Designing a nanobody against a bacterial DUF3467 protein

The target is a bacterial protein containing a DUF3467 domain. The binding site combines a strand, a proline-rich loop and a helical region near the end of the chain.

Target sequence: MPGVGDEVPDFYTDQFVMSLSPYGVTCIFYLTSPEPPPPGQPPARKELVRLRMSLEHAKVMAMLMRRQLKEYEHESGATIAIPFALYRDLDLSPDDW

Starting nanobody sequence: QVQLVESGGGLVQAGGSLTLSCVASGRTAGTLAMGWFRQAPGKEREFVAAIRMRTSATNYADSVKGRFTISRDDAKNTVYLQMNSLKPEETAVYYCAATDYFVFYFFPEDFKYWGQGTQVTVSS

Co-folded model of the target and the binder:
Amino acid sequence: MPGVGDEVPDFYTDQFVMSLSPYGVTCIFYLTSPEPPPPGQPPARKELVRLRMSLEHAKVMAMLMRRQLKEYEHESGATIAIPFALYRDLDLSPDDW
Amino acid sequence: QVQLVESGGGLVQAGGSLTLSCVASGRTAGTLAMGWFRQAPGKEREFVAAIRMRTSATNYADSVKGRFTISRDDAKNTVYLQMNSLKPEETAVYYCAATDYFVFYFFPEDFKYWGQGTQVTVSS
């Protein structure tokens, strides 16, 4: 089993769900199955880990992640592309960036 | 907590139409998405349609796109599913569901609150 024993668990994740309350943030991270799903269905997924943190910690993490990614784009000249379908399906806008 | 009550199910002939309603009550302010799932006998509960409560953005299962429409009336705390051109394979119990999670896909296990379900039967 990954993460058993002396080493820190090390996951690749490609999906999450997130919930906020006055008591904190819960993020649940998943890995999407490589098997093709039945037509018209989302891919199966496996839960990897749940992280809980304070609202303040989550806010700091979000600000630092955004700043680091923007600096990466600027310094490398690369744009981190988000598929149009993901913008549409999650109701996101480039202006949210 | 959030309570959900469905109505509008019944018997309809193939090609016919039904409108399902879901009235939400209780502490609804934290709800991020509401939607409809269905479960046919012997099958797993499957996604039909959802609406994201902050923006009213809608998502549909491929099998119902163009025939089903989800909508909401905020004044009544009600979400609707208009089902047109119904097919016999759409016979199922239809459930209203709500979640306070931000979600990428609409998996049933990510929805915290569920109605009791309303039977829709589509005859040949």
């Amino acid at each position: 089993m990954p993460g058993v024993g002396d080493e820190v668990p090390d996951f690749y994740t490609d999906q999450f769900v997130m919930s906020l309350s006055p008591y904190g943030v819960t993020c649940i991270f998943y890995l999407t199955s490589p098997e093709p799903p039945p037509p018209g269905q989302p891919p199966a997924r496996k839960e990897l880990v749940r992280l809980r943190m304070s609202l303040e910690h989550a806010k700091v993490m979000a600000m630092l992640m955004r700043r680091q990614l923007k600096e990466y784009e600027h310094e490398s000249g690369a744009t981190i592309a988000i598929p149009f379908a993901l913008y549409r399906d999650l109701d996101l806008s480039p202006d949210d960036w | 907590q959030v309570q959900l009550v469905e109505s509008g199910g019944g018997l309809v002939q193939a090609g016919g139409s039904l409108t399902l309603s879901c009235v939400a009550s209780g502490r609804t302010a934290g709800t991020l998405a509401m939607g409809w799932f269905r479960q046919a006998p012997g099958k797993e509960r499957e996604f039909v349609a959802a609406i994201r409560m902050r923006t009213s953005a809608t998502n549909y299962a491929d099998s119902v796109k163009g025939r089903f429409t989800i909508s909401r009336d905020d004044a009544k705390n009600t979400v609707y599913l208009q089902m047109n051109s119904l097919k016999p394979e759409e016979t199922a119990v239809y459930y209203c569901a709500a979640t306070d999670y931000f979600v990428f896909y609409f998996f049933p296990e990510d929805f915290k609150y569920w109605g009791q379900g309303t039977q829709v039967t589509v005859s040949s």

Residues are numbered sequentially along each chain, not by an antibody scheme. At the start, the binder's CDR3 loop lies along the target's strand from Gln15 to Ser19 and reaches Pro42, Pro43 and Arg45, while CDR2 meets the target's Asp89, Leu90 and Asp91. All structures and outcomes here are computed, not measured, with each effect judged by comparing predicted interfaces.

1. What does Tyr101Trp do in the binder's CDR3? It comes out ahead in the prediction and becomes the running best. Tryptophan keeps tyrosine's contacts with the target's Val17, Met18, Ser19 and Ile28, and its larger ring also reaches Thr26. CDR2 changes too: the binder's Arg54 gains a hydrogen bond to the target's Asp91 backbone and a salt bridge with Asp96, so the ring may not be the whole explanation.

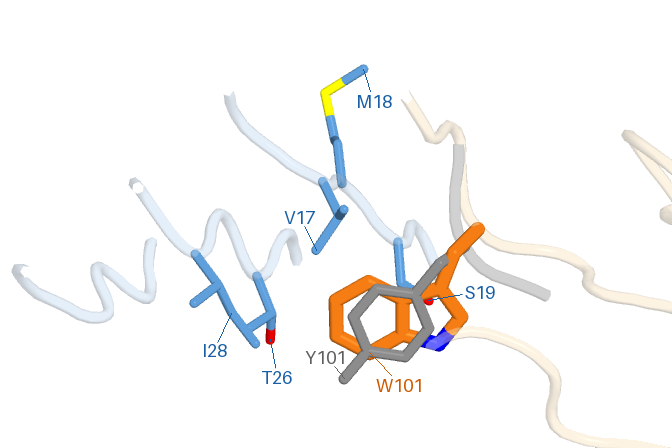
Tyr101Trp beside the target's Val17, Met18, Ser19, Thr26 and Ile28, with the old side chain gray, the new one orange and target residues blue. Each close-up shows one of several predicted models, with close polar atoms joined by dashes; some don't hold up in repeat predictions, and the text doesn't count them.

2. How does Arg52Lys fare in CDR2? The prediction puts it behind the running best. Lysine keeps the positive charge and the hydrogen bond to the target's Asp89 backbone, but loses contact with Leu90 and Asp91. Arginine's broad, flat tip probably covers this surface better.

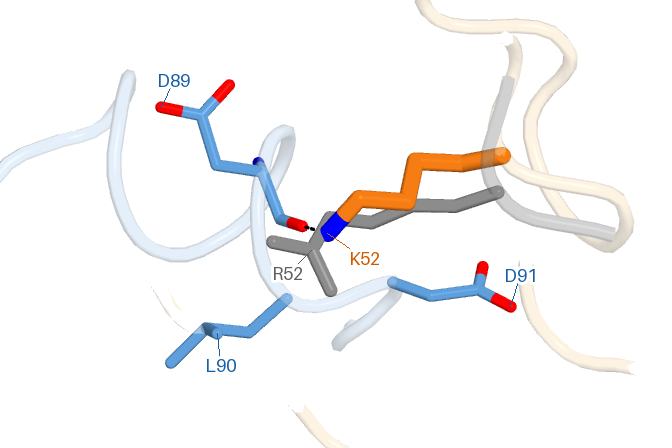
Arg52Lys with the target's Asp89, Leu90 and Asp91.

3. What about Arg52Glu at the same position? It falls far behind, and the design no longer has a reliably predicted placement. Glutamate cannot donate arginine's hydrogen bond, and its negative charge is likely unwelcome near the target's Asp89 and Asp91.

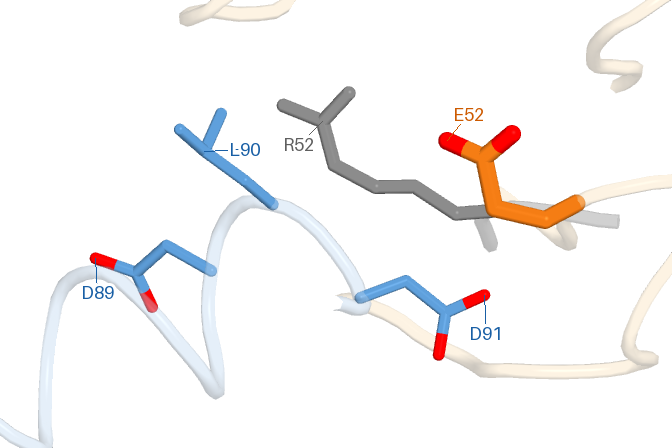
Arg52Glu with the target's Asp89, Leu90 and Asp91.

4. What follows from Phe107Tyr in CDR3? This swap comes out ahead and joins Trp101 in the running best. The ring still rests on the target's Pro42 and Arg45 and now touches Gln15, with new hydrogen bonds to Gln15 and the Pro43 backbone. The added hydroxyl appears to find polar partners at no cost to packing.

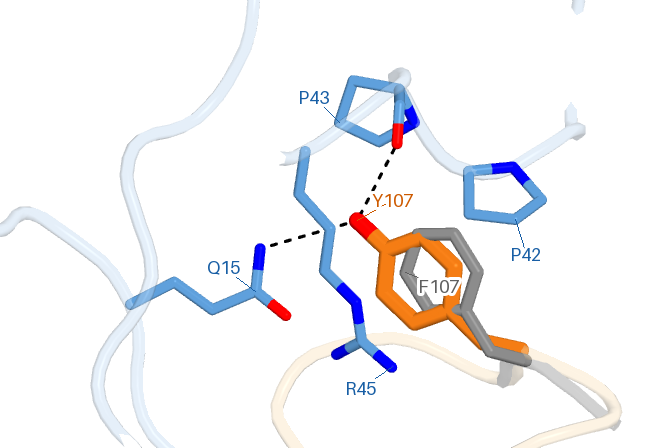
Phe107Tyr with the target's Gln15, Pro42, Pro43 and Arg45.

5. How does Phe104Ile compare in CDR3? It finishes behind in the prediction. Isoleucine touches the same target residues, Gln15, Phe16 and Leu90, but the binder's neighbouring Tyr105 loses Pro43. Branching close to the backbone may fit this spot less well, though the contacts say little about why.

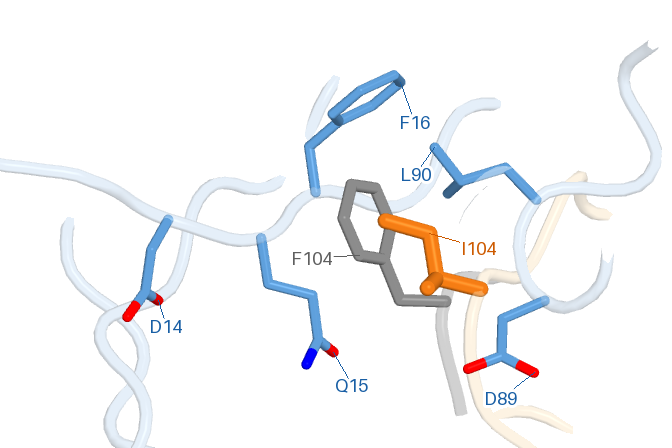
Phe104Ile with the target's Asp14, Gln15, Phe16, Asp89 and Leu90.

6. What does Ser56Gly change in CDR2? The prediction is about level, and the running best keeps serine. Neither residue makes lasting contact with the target, so removing this small side chain probably costs and offers little.

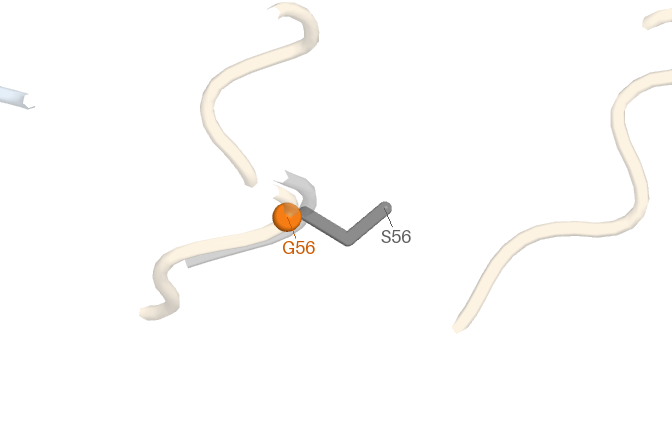
Ser56Gly, with no target residue close enough to draw.

7. What happens when Arg52Gln, Trp101Val and Tyr107Asp are combined? The design lands far behind. Gln52 keeps the hydrogen bond to the target's Asp89 backbone but loses Leu90, Val101 gives up Thr26 and Ile28, and Asp107 touches only Pro42. The binder's Phe102 also loses its backbone hydrogen bond with the target's Met18. With the interface thinning in several places, no single swap can be blamed.

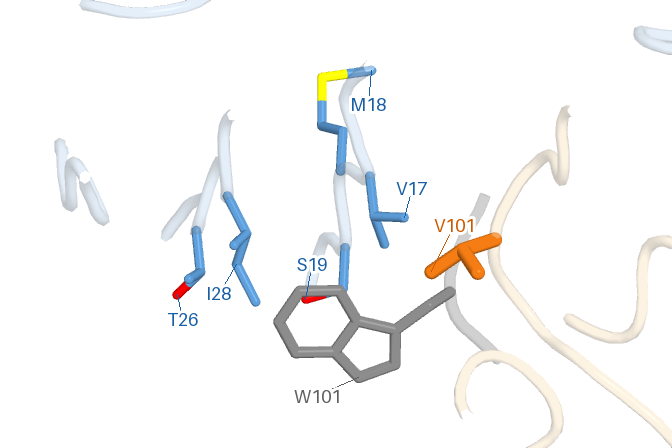
Trp101Val with the target's Val17, Met18, Ser19, Thr26 and Ile28.

8. What is the effect of Thr55Asp in CDR2? It comes out far behind in the prediction. Threonine touches the target's Asp91 and hydrogen-bonds to it, whereas aspartate sets one negative charge beside another. The lost bond and the repulsion seem to outweigh a new salt bridge from the binder's Arg54 to Asp91.

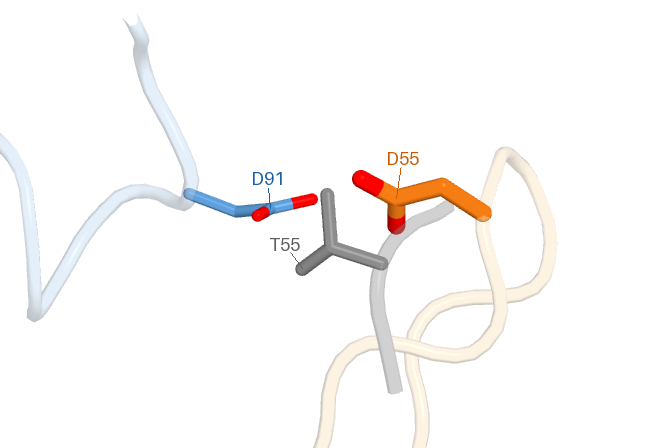
Thr55Asp with the target's Asp91.

9. Where does Arg54His, also in CDR2, leave the design? It ends up behind the running best. Arginine bonds to the target's Asp91 backbone and pairs with Asp96, while histidine holds no lasting contact. Being mostly uncharged, it is probably a poorer match for this acidic patch.

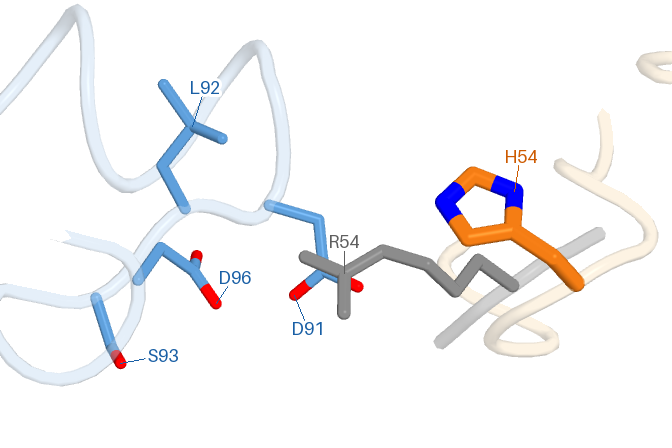
Arg54His with the target's Asp91, Leu92, Ser93 and Asp96.

10. And how does Arg54Leu do? The prediction places it behind as well. Leucine loses the same hydrogen bond and salt bridge and finds no packing in return, which suggests that a hydrophobic side chain has little to gain here.

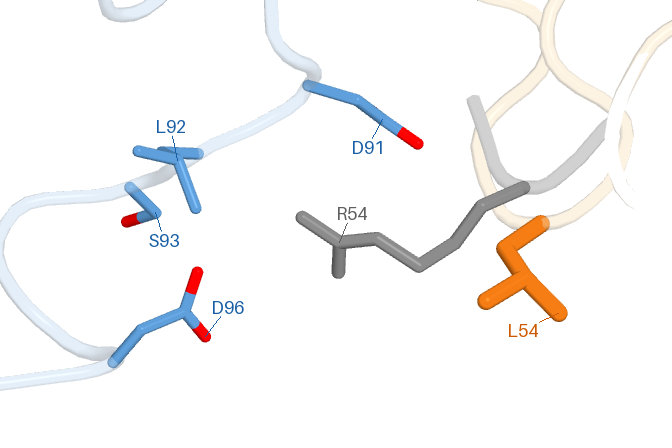
Arg54Leu with the target's Asp91, Leu92, Ser93 and Asp96.

11. What comes of Phe102Tyr in CDR3? This design trails the running best. Tyrosine still touches the target's Met18 and keeps the backbone hydrogen bond with it, but loses Phe16 and Leu90. Unlike at binder position 107, the hydroxyl has hydrophobic surroundings and probably pushes the ring out of place.

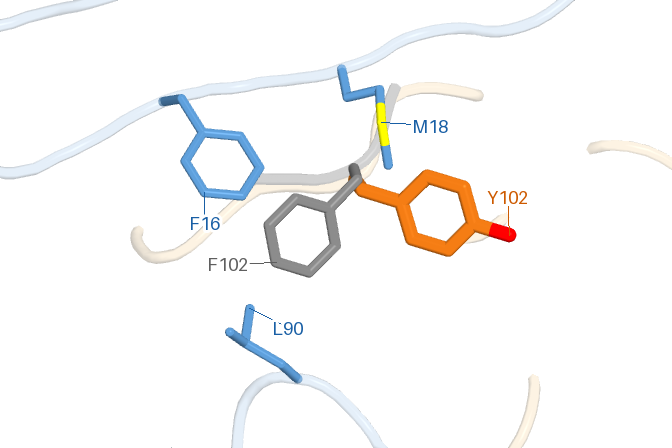
Phe102Tyr with the target's Phe16, Met18 and Leu90.

12. How do Trp101Ser, Phe104Ile and Tyr107Ser perform together? They come out far behind, with no dependable model of the complex. Rings that lay against the target's strand, Leu90 and proline-rich loop all go at once. Phe104Ile already trails on its own, but each swap's share here is unknown.

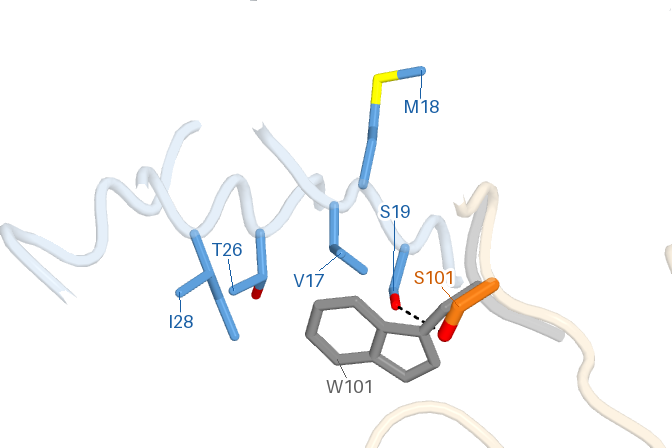
Trp101Ser with the target's Val17, Met18, Ser19, Thr26 and Ile28.

13. What about Trp101Ser, Phe104Met and Tyr105Phe, all in CDR3? The combination comes out ahead in the prediction, and all of it passes into the running best. Ser101 trades broad packing for a hydrogen bond to the target's Ser19. Met104 keeps Gln15, Phe16 and Leu90, while Phe105 keeps Gln15 but leaves Pro42 and Pro43. The binder's Arg54 gains a salt bridge with the target's Asp91. No swap can be credited alone, but position 101 evidently does not always need a ring.

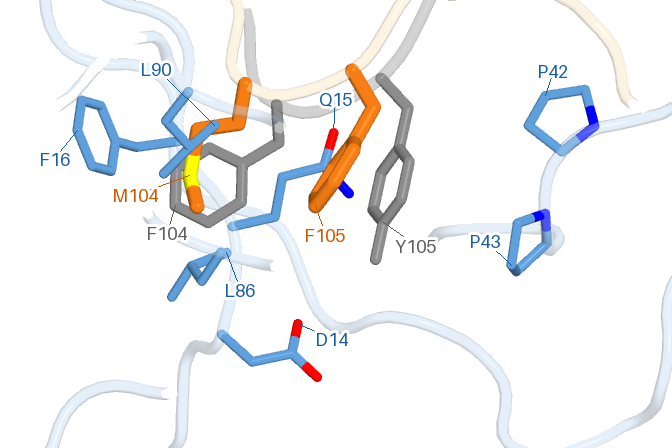
Phe104Met and Tyr105Phe with the target's Gln15, Phe16, Pro42, Pro43, Leu86 and Leu90.

14. How does Tyr107Asp fare by itself? It drops behind the running best. Aspartate forms a salt bridge with the target's Arg45, but gives up Gln15, Pro42 and the hydrogen bond to the Pro43 backbone. The binder's Glu109 and Asp110 already pair with Arg45, so another acid probably adds less than the ring supplied.

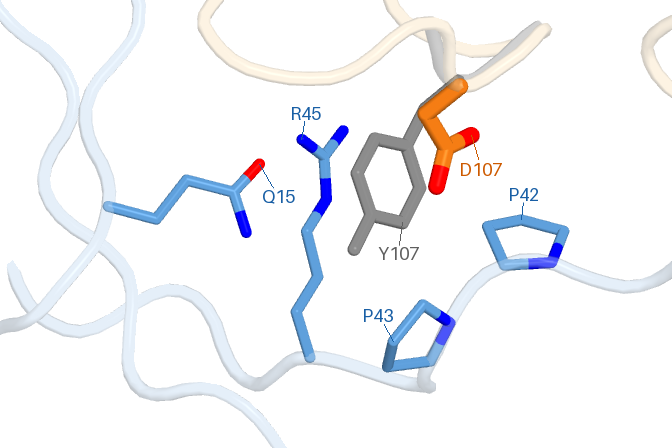
Tyr107Asp with the target's Gln15, Pro42, Pro43 and Arg45.

15. What results from Thr31Val in CDR1 with Met104Leu and Phe105Tyr in CDR3? The prediction leaves this design far behind, and the binder shifts on the target. Leu104 touches the target's Leu86 instead of Gln15, Phe16 and Leu90, and Tyr105 moves from Gln15 to Pro42 and Pro43. The binder's Arg52 gains a salt bridge with Asp89, but Arg54 and Thr55 lose their hydrogen bonds to Asp91. Position 31 has no lasting contact either way, and the cause of the shift is not isolated.

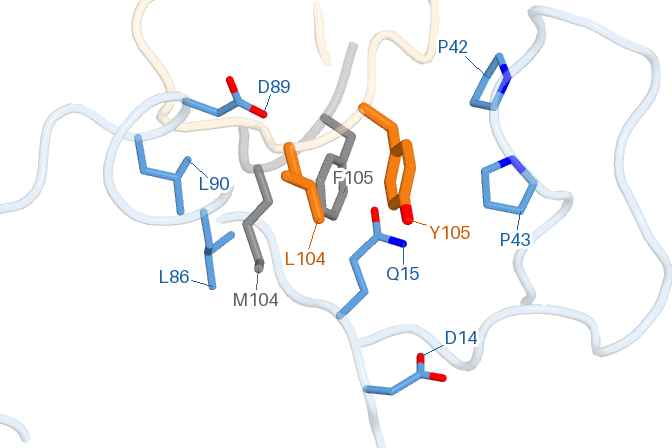
Met104Leu and Phe105Tyr with the target's Gln15, Pro42, Pro43, Leu86, Asp89 and Leu90.

16. What if Thr55His in CDR2 accompanies Met104Leu and Asp110Lys in CDR3? The design comes out far behind, and its position on the target becomes uncertain. The swaps replace the threonine bonded to the target's Asp91, alter the packing against Phe16 and Leu90, and put a positive charge where an acid paired with Arg45. Any of these could contribute.

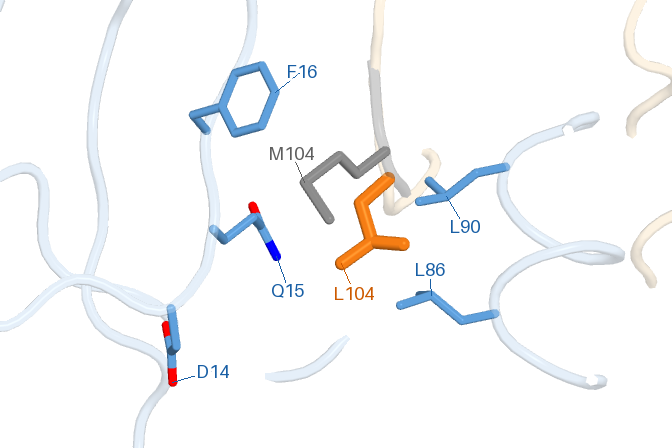
Met104Leu with the target's Asp14, Gln15, Phe16, Leu86 and Leu90.

17. What does Arg54Lys do in CDR2? It comes out roughly even, so arginine stays. Lysine loses the hydrogen bond and salt bridge with the target's Asp91, while the binder's Phe105 picks up Leu90. Since histidine and leucine trailed in an earlier design, positive charge near this acidic patch may matter more than any particular bond.

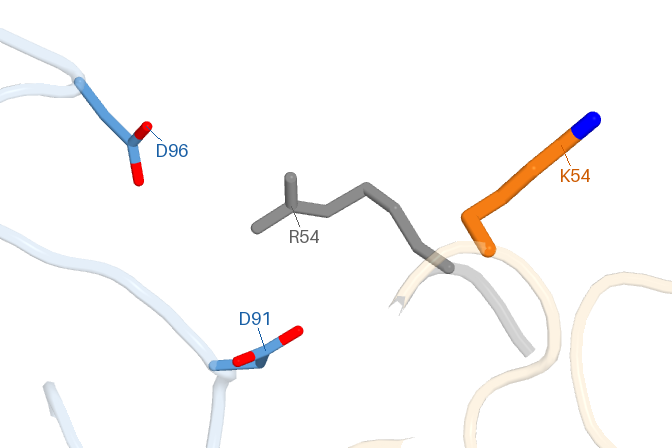
Arg54Lys with the target's Asp91 and Asp96.

The best design overall is that of trial 13, which differs from the start by Tyr101Ser, Phe104Met, Tyr105Phe and Phe107Tyr. It comes out far ahead of the start in the prediction, with a confidently modelled interface.

Final nanobody sequence: QVQLVESGGGLVQAGGSLTLSCVASGRTAGTLAMGWFRQAPGKEREFVAAIRMRTSATNYADSVKGRFTISRDDAKNTVYLQMNSLKPEETAVYYCAATDSFVMFFYPEDFKYWGQGTQVTVSS

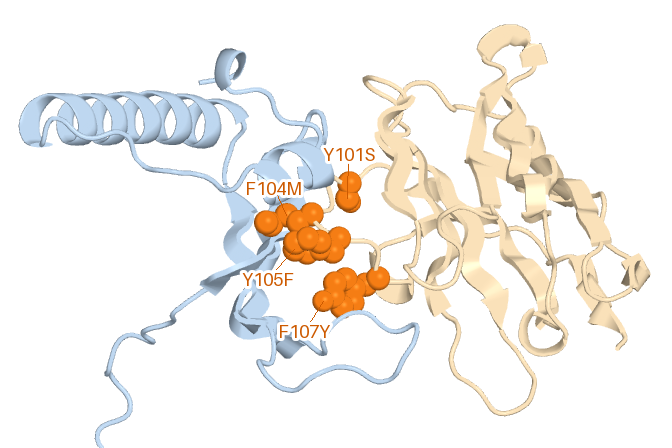
The whole final complex, with the target pale blue, the binder pale orange and side chains that differ from the start as orange spheres.

So what does this target want from a binder? Near its Asp89 and Asp91, the predictions favor positive charge and hydrogen-bond donors in CDR2: arginine at 52, arginine or lysine at 54, and threonine at 55.

Along the target's strand, they favor the binder's Phe102, packed against Phe16 and Met18 and bonded backbone to backbone with Met18, with Val103 resting on Val17. Position 104 suits a hydrophobic side chain spanning the target's Gln15, Phe16 and Leu90, either phenylalanine or methionine. Position 101 takes tryptophan for packing or, alongside Met104 and Phe105, serine for a hydrogen bond to the target's Ser19. At the proline-rich loop, the binder's Tyr107 supplies both packing and a hydrogen bond, while Glu109 and Asp110 pair with the target's Arg45.

The predictions argue against acids at binder positions 52 and 55, uncharged replacements at 54, a hydroxyl on the ring at 102, isoleucine at 104, and trading the ring at 107 for a salt bridge. Leucine at 104 and lysine at 110 are suspect too, though they appear only in combination with other swaps.